# Antibody Fv variants against a Sphingomonas DUF4102 domain-containing protein

The target is a DUF4102 domain-containing protein from Sphingomonas.

Target sequence: MALTALAIRNAKPRAKPHKLADAHSLYLLITPSGAKYWRLGYRFLDKQKTLALGVWPDVGLAEARDKRDAARKLIADSVDPLIETRRRKLCAQIDATIFQGCRRGMVS

Starting Fv, numbered sequentially along each chain: VH: EVQLVESGGGLVQPGRSLRLSCAASGFTFSRYIMHWARQVPGKGLEWVSGISPSGSYTEYADSVKGRFAMSRDNAKNSLYLEMNSLRTEDTALYYCAKGDDGNFIVFSFAMYVWGQGTTVTVSS VL: DIQMTQSPSSLSASVGDRVTITCRASQSIDYHLSWYQQKPGKAPKLLINSADFLESGVPPWFSGSGSGTDFTLTISSLQPEDFATYYCQQDYDPRLTFGQGTKVEIK

Folding the sequences together gives this model.
Amino acid sequence: MALTALAIRNAKPRAKPHKLADAHSLYLLITPSGAKYWRLGYRFLDKQKTLALGVWPDVGLAEARDKRDAARKLIADSVDPLIETRRRKLCAQIDATIFQGCRRGMVS
Amino acid sequence: EVQLVESGGGLVQPGRSLRLSCAASGFTFSRYIMHWARQVPGKGLEWVSGISPSGSYTEYADSVKGRFAMSRDNAKNSLYLEMNSLRTEDTALYYCAKGDDGNFIVFSFAMYVWGQGTTVTVSS
Amino acid sequence: DIQMTQSPSSLSASVGDRVTITCRASQSIDYHLSWYQQKPGKAPKLLINSADFLESGVPPWFSGSGSGTDFTLTISSLQPEDFATYYCQQDYDPRLTFGQGTKVEIK
């Protein structure tokens, strides 16, 4: 079932980490300390991976879903979102007009 | 160039308070996760606390939770650590560290750039 | 908290040696592991994030590998400037933890 903002706000920590699922493999991980952070599970080249999309409440439900959808587009194009994000971060640290391997995507 | 300059360290008695500051320049401060970390001389690194780009989320190591309060002023490009009820085991070199850019769809909590640190000594 | 255990605590090596440092997490952390280098009197420097991604300006003789609970930092040919202490750090949980460090000394 899809999450609501109320369900997230009311979620309480447990002795062990637990998840509140949304749609399309987006979930909120709730740690025993009470931290609530967004994860996206995915498979890429036969490996199960997870992405870190942000921490609640700094990243809200709508933004988390937007990030999930952007990542899913990359996966659909056979691009690993983890690798692409690391490449984009590297290019942001240097002048992209000088380094030919850098292209800033519409996703970020 | 990214620069992080810590200040406010000093000698203080147990049970007292101290406020550390970190002045940031050379990047858009408000976009980044920021951290405090510390190191006892001759010992390993210990993460102390982290704060989200907007300041709406903070997290603390168990050893300092309830005693330290981290904050940021994005208009002044400044990071703060209020240290209350100080103990001798809080004696360390305290680093300000720049985290990851919050604008990317995927990020990490890694500490990308570190300051030189400011020393806090807690002794009677 | 997720505990990070580094091995060895220290080692001595000669220039040109292949050096490996291991880091073990108390639970799976997927690939959410960073490596830092710290030279005496200096602040730490991020070398590798996400287990295997070399940061800008890091020499190509550094590499990282692993996922889940077991991770390795490899220096394929140790250079004089690589004598330092190395730390792993998990960021799977926003309450970050470091390994205890591995000191690499010249022999």
């Amino acid at each position: 079932m899809a999450l609501t903002a109320l369900a997230i706000r009311n979620a309480k920590p447990r002795a062990k980490p637990h998840k509140l699922a949304d749609a399309h493999s987006l979930y909120l991980l709730i740690t025993p300390s009470g931290a609530k952070y967004w994860r996206l599970g995915y498979r890429f080249l036969d490996k199960q991976k997870t992405l870190a999309l942000g921490v609640w409440p700094d990243v809200g439900l709508a933004e988390a879903r937007d990030k999930r959808d952007a990542a899913r587009k990359l996966i659909a194009d056979s691009v690993d979102p983890l690798i692409e994000t690391r490449r984009r971060k590297l290019c942001a640290q240097i002048d992209a007009t000088i380094f030919q391997g850098c292209r800033r995507g519409m996703v970020s | 160039e990214v620069q992080l300059v810590e200040s406010g360290g000093g000698l203080v008695q147990p049970g007292r308070s101290l406020r550390l500051s970190c002045a940031a320049s050379g990047f858009t401060f408000s976009r980044y996760i920021m951290h405090w970390a510390r190191q006892v001389p001759g010992k390993g690194l210990e993460w102390v606390s982290g704060i989200s780009p907007s300041g709406s989320y903070t997290e603390y190591a168990d050893s300092v939770k309830g005693r330290f309060a981290m904050s940021r002023d994005n208009a002044k490009n400044s990071l703060y650590l209020e240290m209350n009820s100080l103990r001798t085991e809080d004696t360390a070199l305290y680093y300000c560290a720049k985290g990851d850019d919050g604008n990317f769809i995927v990020f990490s909590f890694a500490m990308y750039v570190w300051g030189q640190g400011t020393t806090v000594t807690v002794s009677s | 908290d997720i505990q990070m255990t580094q091995s060895p605590s220290s080692l001595s090596a000669s220039v040109g040696d292949r050096v490996t440092i291991t880091c073990r997490a108390s639970q799976s952390i997927d690939y959410h592991l960073s490596w830092y280098q710290q030279k005496p009197g200096k602040a730490p420097k991020l070398l590798i994030n996400s287990a295997d991604f070399l940061e800008s300006g890091v020499p190509p003789w550094f590499s990282g590998s692993g996922s889940g609970t077991d991770f390795t930092l490899t220096i394929s040919s140790l250079q004089p400037e690589d004598f330092a202490t190395y730390y792993c750090q998990q960021d799977y949980d926003p309450r970050l933890t470091f390994g205890q460090g591995t000191k690499v000394e010249i022999k």

All structures and binding effects here are computed, and confirming them would take experiments.

## Mutant 1

Heavy-chain Y57L with light-chain H32F/F53I ranks higher than the starting design and becomes the parent sequence. Heavy-chain L57 keeps the tyrosine's contact with target V55 but loses A35. Light-chain F32 rests against target T50, which histidine only grazed. Light-chain I53 trades target L90 for L82 and I83 while retaining R86. A branched aliphatic side chain plausibly suits that nonpolar helical patch, although the three replacements cannot be credited separately.

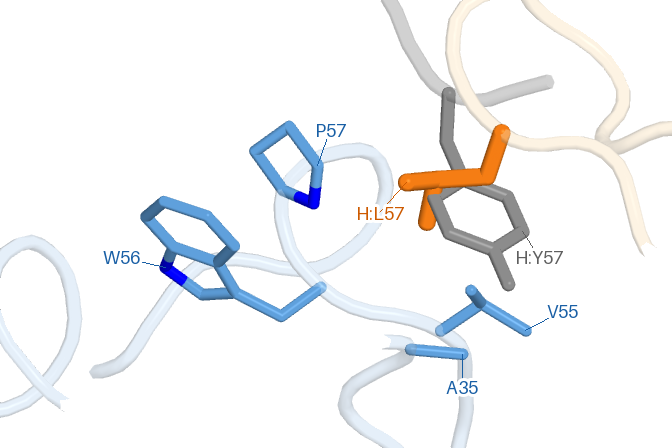
Heavy-chain Y57L near target A35 and V55, with the old side chain gray, the new one orange and target residues blue. Only one of the repeated predictions is pictured each time, with dashes for its possible hydrogen bonds; the text counts only contacts that most of the models share.

## Mutant 2

Heavy-chain E59W with light-chain D30N ranks far lower than the parent sequence, which is retained. No reliable binding mode emerges. In the parent, heavy-chain E59 hydrogen-bonds to target S33 and Y37, and light-chain D30 hydrogen-bonds to target T50 beside K49. Both negative charges are removed, and tryptophan cannot accept hydrogen bonds as glutamate does, so either replacement could be responsible.

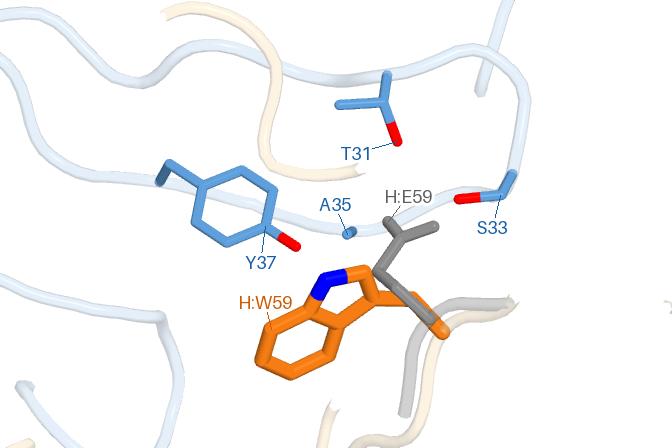
Heavy-chain E59W laid onto the parent's pose, near target S33 and Y37.

## Mutant 3

Heavy-chain S52G/V106Y is strongly disfavored by the calculation and is dropped. The complex cannot be modelled with confidence. Glycine lacks the hydroxyl with which heavy-chain S52 bonds to target D58. Heavy-chain V106, in CDR-H3, sits among target L51, P81 and T85, where a tyrosine may be too large.

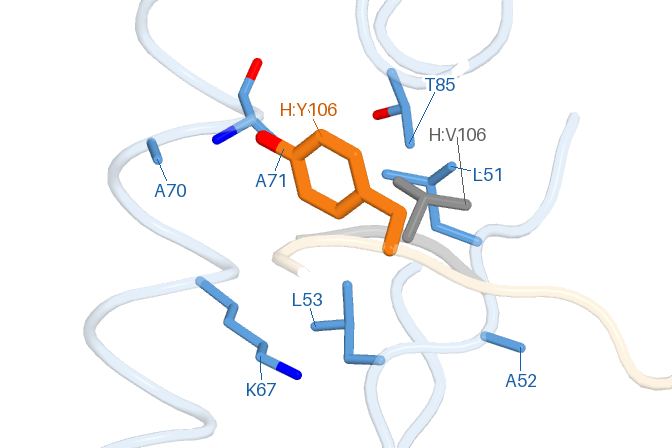
Heavy-chain V106Y with target L51, A52 and T85.

## Mutant 4

With heavy-chain S52N/F104Y, the modelled interaction gets much weaker, and the parent sequence stands. Heavy-chain N52 still hydrogen-bonds to target D58, and Y104 preserves the phenylalanine's contacts with target K67, T85, R88 and K89. Heavy-chain S54 loses its backbone bond to D58, and V106 leaves target P81. These small changes do not readily explain so large a drop.

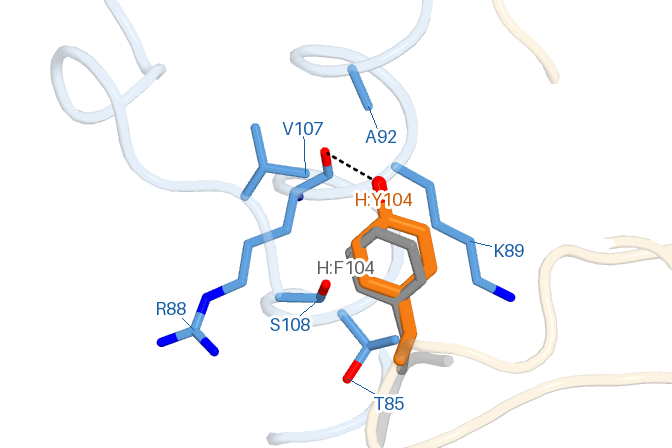
Heavy-chain F104Y beside target T85, R88 and K89.

## Mutant 5

Heavy-chain D100G with light-chain Y31V is predicted to impair binding severely and is not kept. Glycine removes the salt bridge from heavy-chain D100 to target K89, and heavy-chain V106 loses its backbone bond to the same lysine. Light-chain V31 gives up the tyrosine's contact with target K49 and only brushes T50. Poorer anchoring of both lysines is a plausible cause.

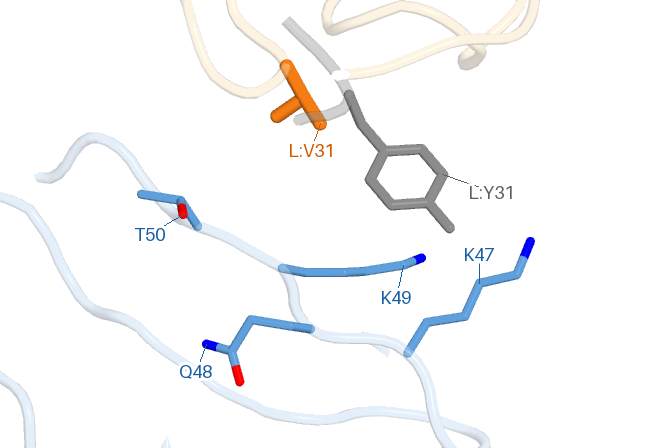
Light-chain Y31V near target K49 and T50.

## Mutant 6

Light-chain F32V/N49D/P94H ranks far worse, leaving the parent sequence unchanged. The prediction settles on no dependable arrangement. In the parent, light-chain F32 covers target T50 and P94 lies against target T31 and Y37, while framework residue N49 makes no consistent contact. Shrinking the first side chain or losing the rigid proline could disturb the fit, but the added charge cannot be excluded.

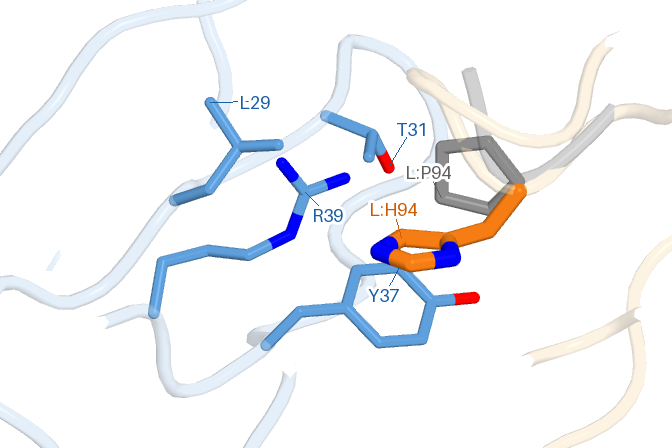
Light-chain P94H among target L29, T31, Y37 and R39.

## Mutant 7

Heavy-chain F104Y with light-chain Y31N is predicted to improve binding and becomes the parent sequence. Light-chain N31 exchanges contact with target K49 for a hydrogen bond to the backbone of T50, a good use of an amide beside a strand. Light-chain Y92 also gains target L29. Heavy-chain Y104 again reproduces the phenylalanine's contacts.

Because F104Y also appears in mutant 4, the accompanying replacements probably account for the opposite outcomes. Heavy-chain S54 loses its backbone bond to target D58 in both, so that loss alone is unlikely to explain the earlier drop.

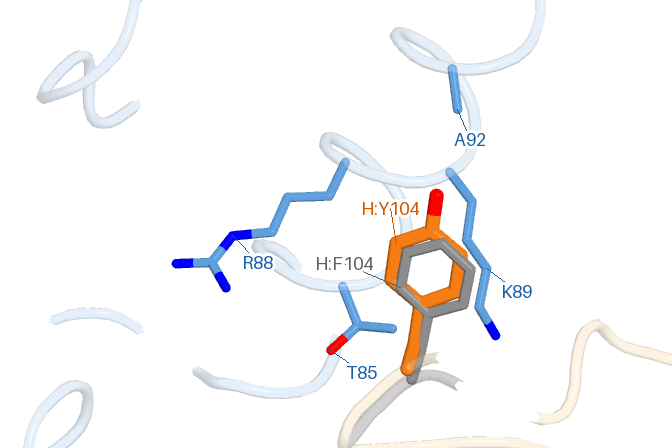
Heavy-chain F104Y next to target T85, R88, K89 and A92.

## Mutant 8

Heavy-chain D100N with light-chain Y92T ranks much lower and is discarded. Asparagine resembles aspartate in shape, yet the salt bridge to target K89 disappears, along with the backbone bond from heavy-chain V106, as in mutant 5. This suggests that the charge matters. Light-chain T92 keeps its backbone bond to target R39 but loses L29, which may also contribute. A new salt bridge between light-chain D52 and target K47 does not compensate.

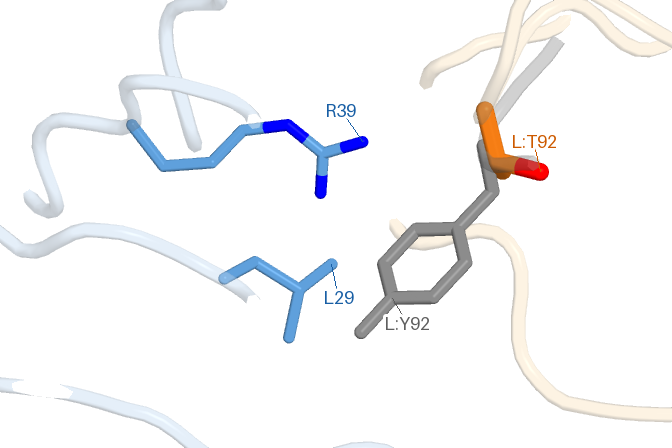
Light-chain Y92T with target L29 and R39.

## Mutant 9

The calculation disfavors heavy-chain P53R/Y104D/I105S, so the parent sequence remains. Heavy-chain D104 gains a salt bridge to target K89 but loses the tyrosine's contacts with K67, T85 and R88. Heavy-chain S105 hydrogen-bonds to target T85 in place of isoleucine's packing against K67, A70 and A71. Heavy-chain R53, like proline, scarcely reaches target D58. The new polar bonds apparently fail to repay the lost nonpolar contact.

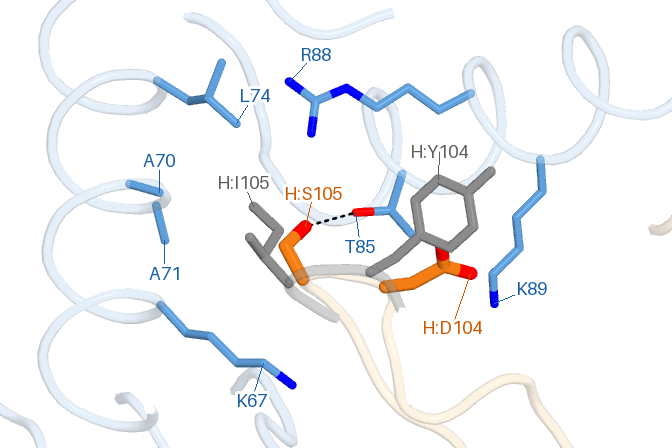
Heavy-chain Y104D/I105S with target K67, A70, T85 and K89.

## Mutant 10

Light-chain N31Q/E55Y ranks worse and is not carried forward. Light-chain Q31 retains the hydrogen bond to the target T50 backbone, and Y55 stays as marginal to target R86 as the glutamate was. The contacts leave the decline unexplained, though the longer amide or the loss of negative charge near an arginine might play a part.

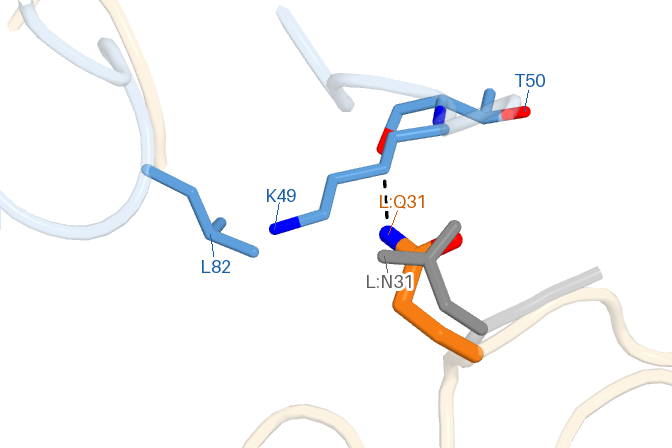
Light-chain N31Q near target K49, T50 and L82.

## Mutant 11

With heavy-chain P53S and light-chain F32R, the modelled interaction gets stronger, and this mutant becomes the parent sequence. Light-chain R32 keeps target T50 but gives up the phenylalanine's contacts with R39 and A52, and heavy-chain S53 has no lasting contact.

The pose shifts. Heavy-chain L57 leaves target P57 for A35 and Y37, E59 gains a hydrogen bond to target T31, and Y104 leaves target T85 and R88. The gain may come from this reseating against the target's strands, since neither new side chain adds a contact.

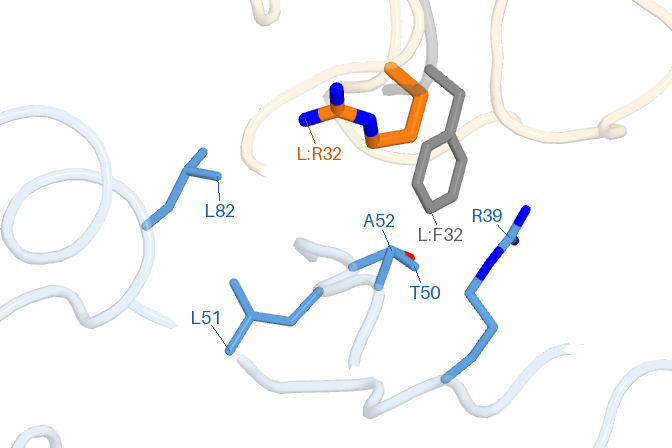
Light-chain F32R near target R39, T50 and A52.

## Mutant 12

Heavy-chain L57R with light-chain E55V ranks about level with the parent sequence, which is kept. Heavy-chain R57 still lies against target A35 and V55, presumably through its aliphatic stem, and trades Y37 for a hydrogen bond to the W56 backbone. Light-chain V55 remains peripheral to target R86. Heavy-chain Y104 and V106 regain target T85 while D101 loses K89, so the changes may offset one another.

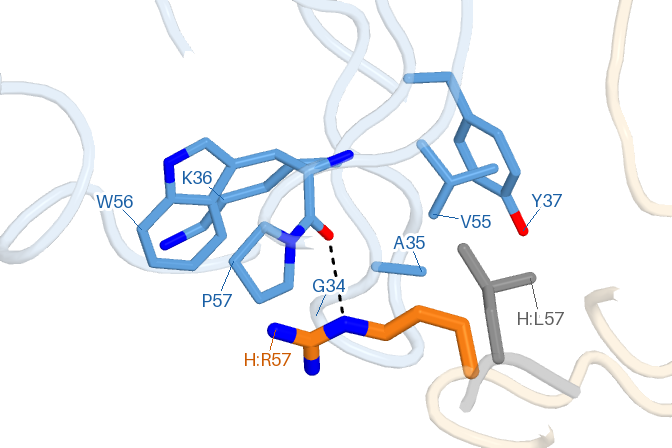
Heavy-chain L57R with target A35, Y37, V55 and W56.

## Mutant 13

Heavy-chain Y32T with light-chain D30K/N31Y ranks far lower and is set aside. No trustworthy pose is found. In the parent, light-chain D30 contacts target Q48 and K49 and hydrogen-bonds to T50, so a lysine here could be repelled by K49. Light-chain position 31, also beside target K49, accommodates tyrosine in earlier designs, and heavy-chain Y32 only skims target Q93. The charge reversal is therefore the leading suspect, though it is not tested alone.

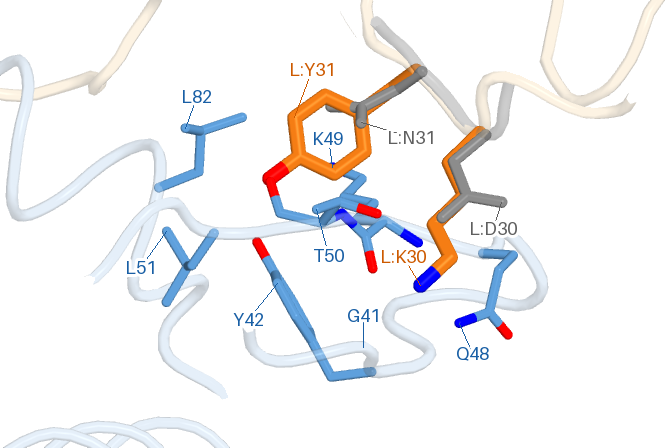
Light-chain D30K/N31Y laid onto the parent's pose, near target Q48, K49 and T50.

## Mutant 14

Light-chain E55N/D93R is predicted to impair binding greatly and is rejected. The model yields no convincing complex, although light-chain E55 and D93 make only glancing contact in the parent, with target R86 and P17 respectively. Direct contacts thus explain little. Removing two acids and adding an arginine may be unfavorable opposite a surface rich in lysine and arginine.

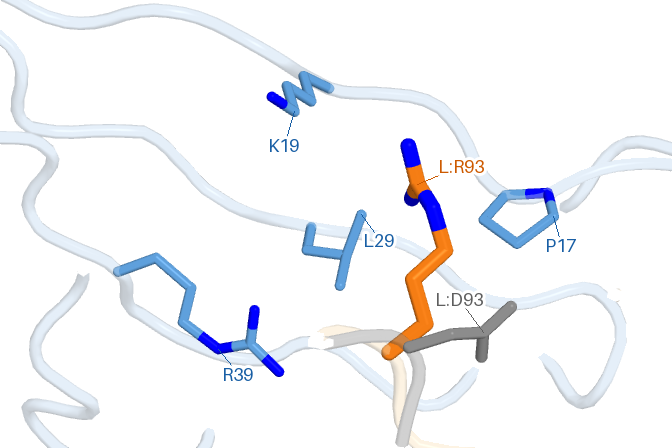
Light-chain D93R laid onto the parent's pose, near target P17, K19 and R39.

## Mutant 15

Heavy-chain S54R/L57W/D101Y ranks much worse, and the parent sequence is retained. The Fv adopts a different pose, with heavy-chain W57 against target K89 and L90, away from leucine's site at A35, Y37 and V55. Heavy-chain Y101 loses the aspartate's packing and backbone bond with target K89, and R54 loses the serine's faint contact with target D58. Three larger side chains together may be incompatible with the parent's orientation.

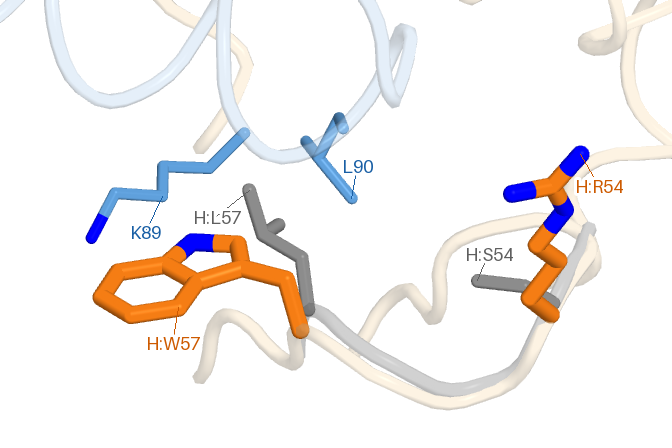
Heavy-chain S54R/L57W with target K89 and L90, the old binder laid onto the new pose.

## Mutant 16

The calculation heavily disfavors heavy-chain Y104D with light-chain D30N/N31I, and the mutant is dropped. Its placement on the target is uncertain. The replacements remove the heavy-chain ring that lies against target K67 and alter both light-chain residues that contact target K49. This echoes the declines with Y104D in mutant 9 and D30N in mutant 2, but none of these mutants isolates a cause.

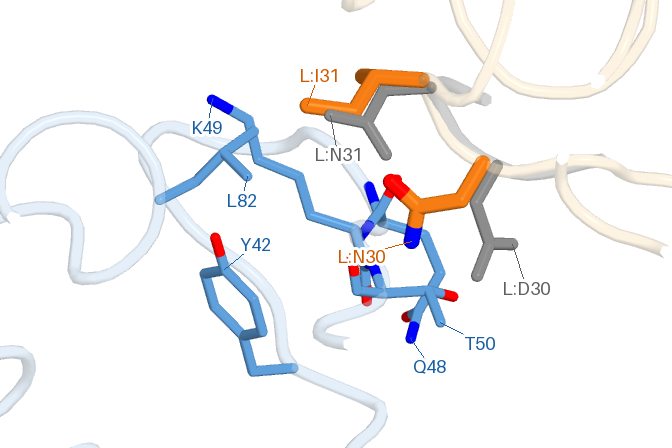
Light-chain D30N/N31I laid onto the parent's pose, near target Q48, K49 and T50.

## Mutant 17

Heavy-chain Y32E with light-chain L54Q leaves the ranking essentially unchanged and is not adopted. Heavy-chain E32 loses a marginal contact with target Q93, while light-chain Q54 gains a backbone hydrogen bond to target R86. Heavy-chain S53 and S54 form bonds to target D58, but D101 loses target K89. Both replaced positions appear tolerant, as suits their location at the rim.

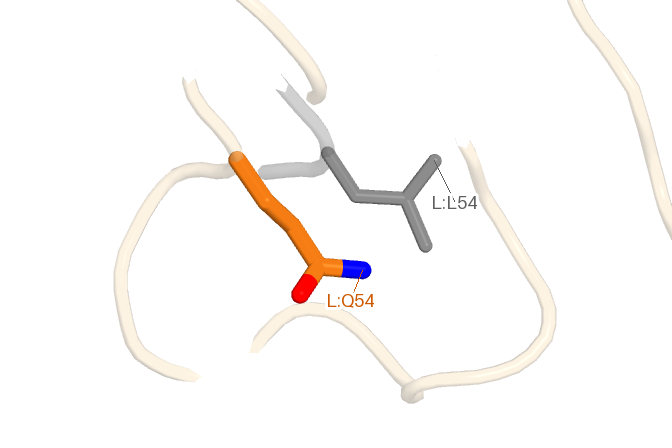
Light-chain L54Q, with no target residue close enough to be drawn.

## Final design and target preferences

Mutant 11 is the best design overall, ranking far higher than the start with a confidently predicted interface. It carries heavy-chain P53S/Y57L/F104Y and light-chain Y31N/H32R/F53I.

Final sequence: VH: EVQLVESGGGLVQPGRSLRLSCAASGFTFSRYIMHWARQVPGKGLEWVSGISSSGSLTEYADSVKGRFAMSRDNAKNSLYLEMNSLRTEDTALYYCAKGDDGNYIVFSFAMYVWGQGTTVTVSS VL: DIQMTQSPSSLSASVGDRVTITCRASQSIDNRLSWYQQKPGKAPKLLINSADILESGVPPWFSGSGSGTDFTLTISSLQPEDFATYYCQQDYDPRLTFGQGTKVEIK

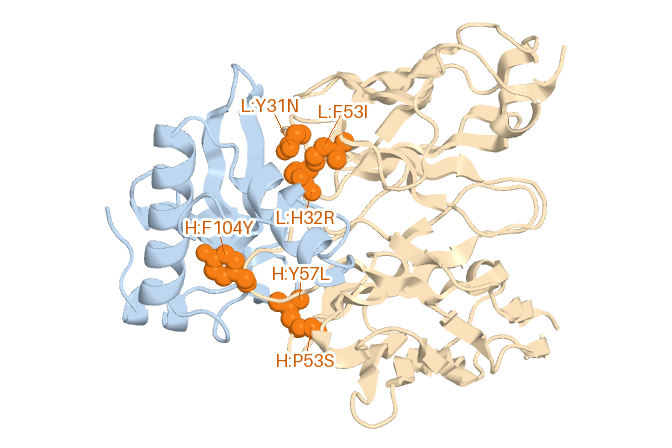
The final complex, with the target pale blue, the binder pale orange and side chains that differ from the start as orange spheres.

Since every mutant combines replacements, single-position preferences are inferences. The predictions favor a largely nonpolar CDR-H3 tip: an aromatic residue at heavy-chain 104 against target K67, I105 against target L51, L53 and T85, a compact V106 bonding backbone to backbone with target A52, and F107 against target L82 and R86. They also favor aliphatic contact from heavy-chain 57 to target A35, Y37 and V55, and from light-chain 53 to target I83 and R86. On the light chain, N31 and R32 meet target K49 and T50, while Y92 and P94 engage target R39 and Y37.

Around this core, the predictions favor acids at heavy-chain 100 for target K89, light-chain 30 for target K49 and T50, and heavy-chain 59 for target T31 and S33. They argue against removing these acids, introducing positive charge at light-chain 30 or 93, or exchanging the nonpolar CDR-H3 contacts for small polar side chains.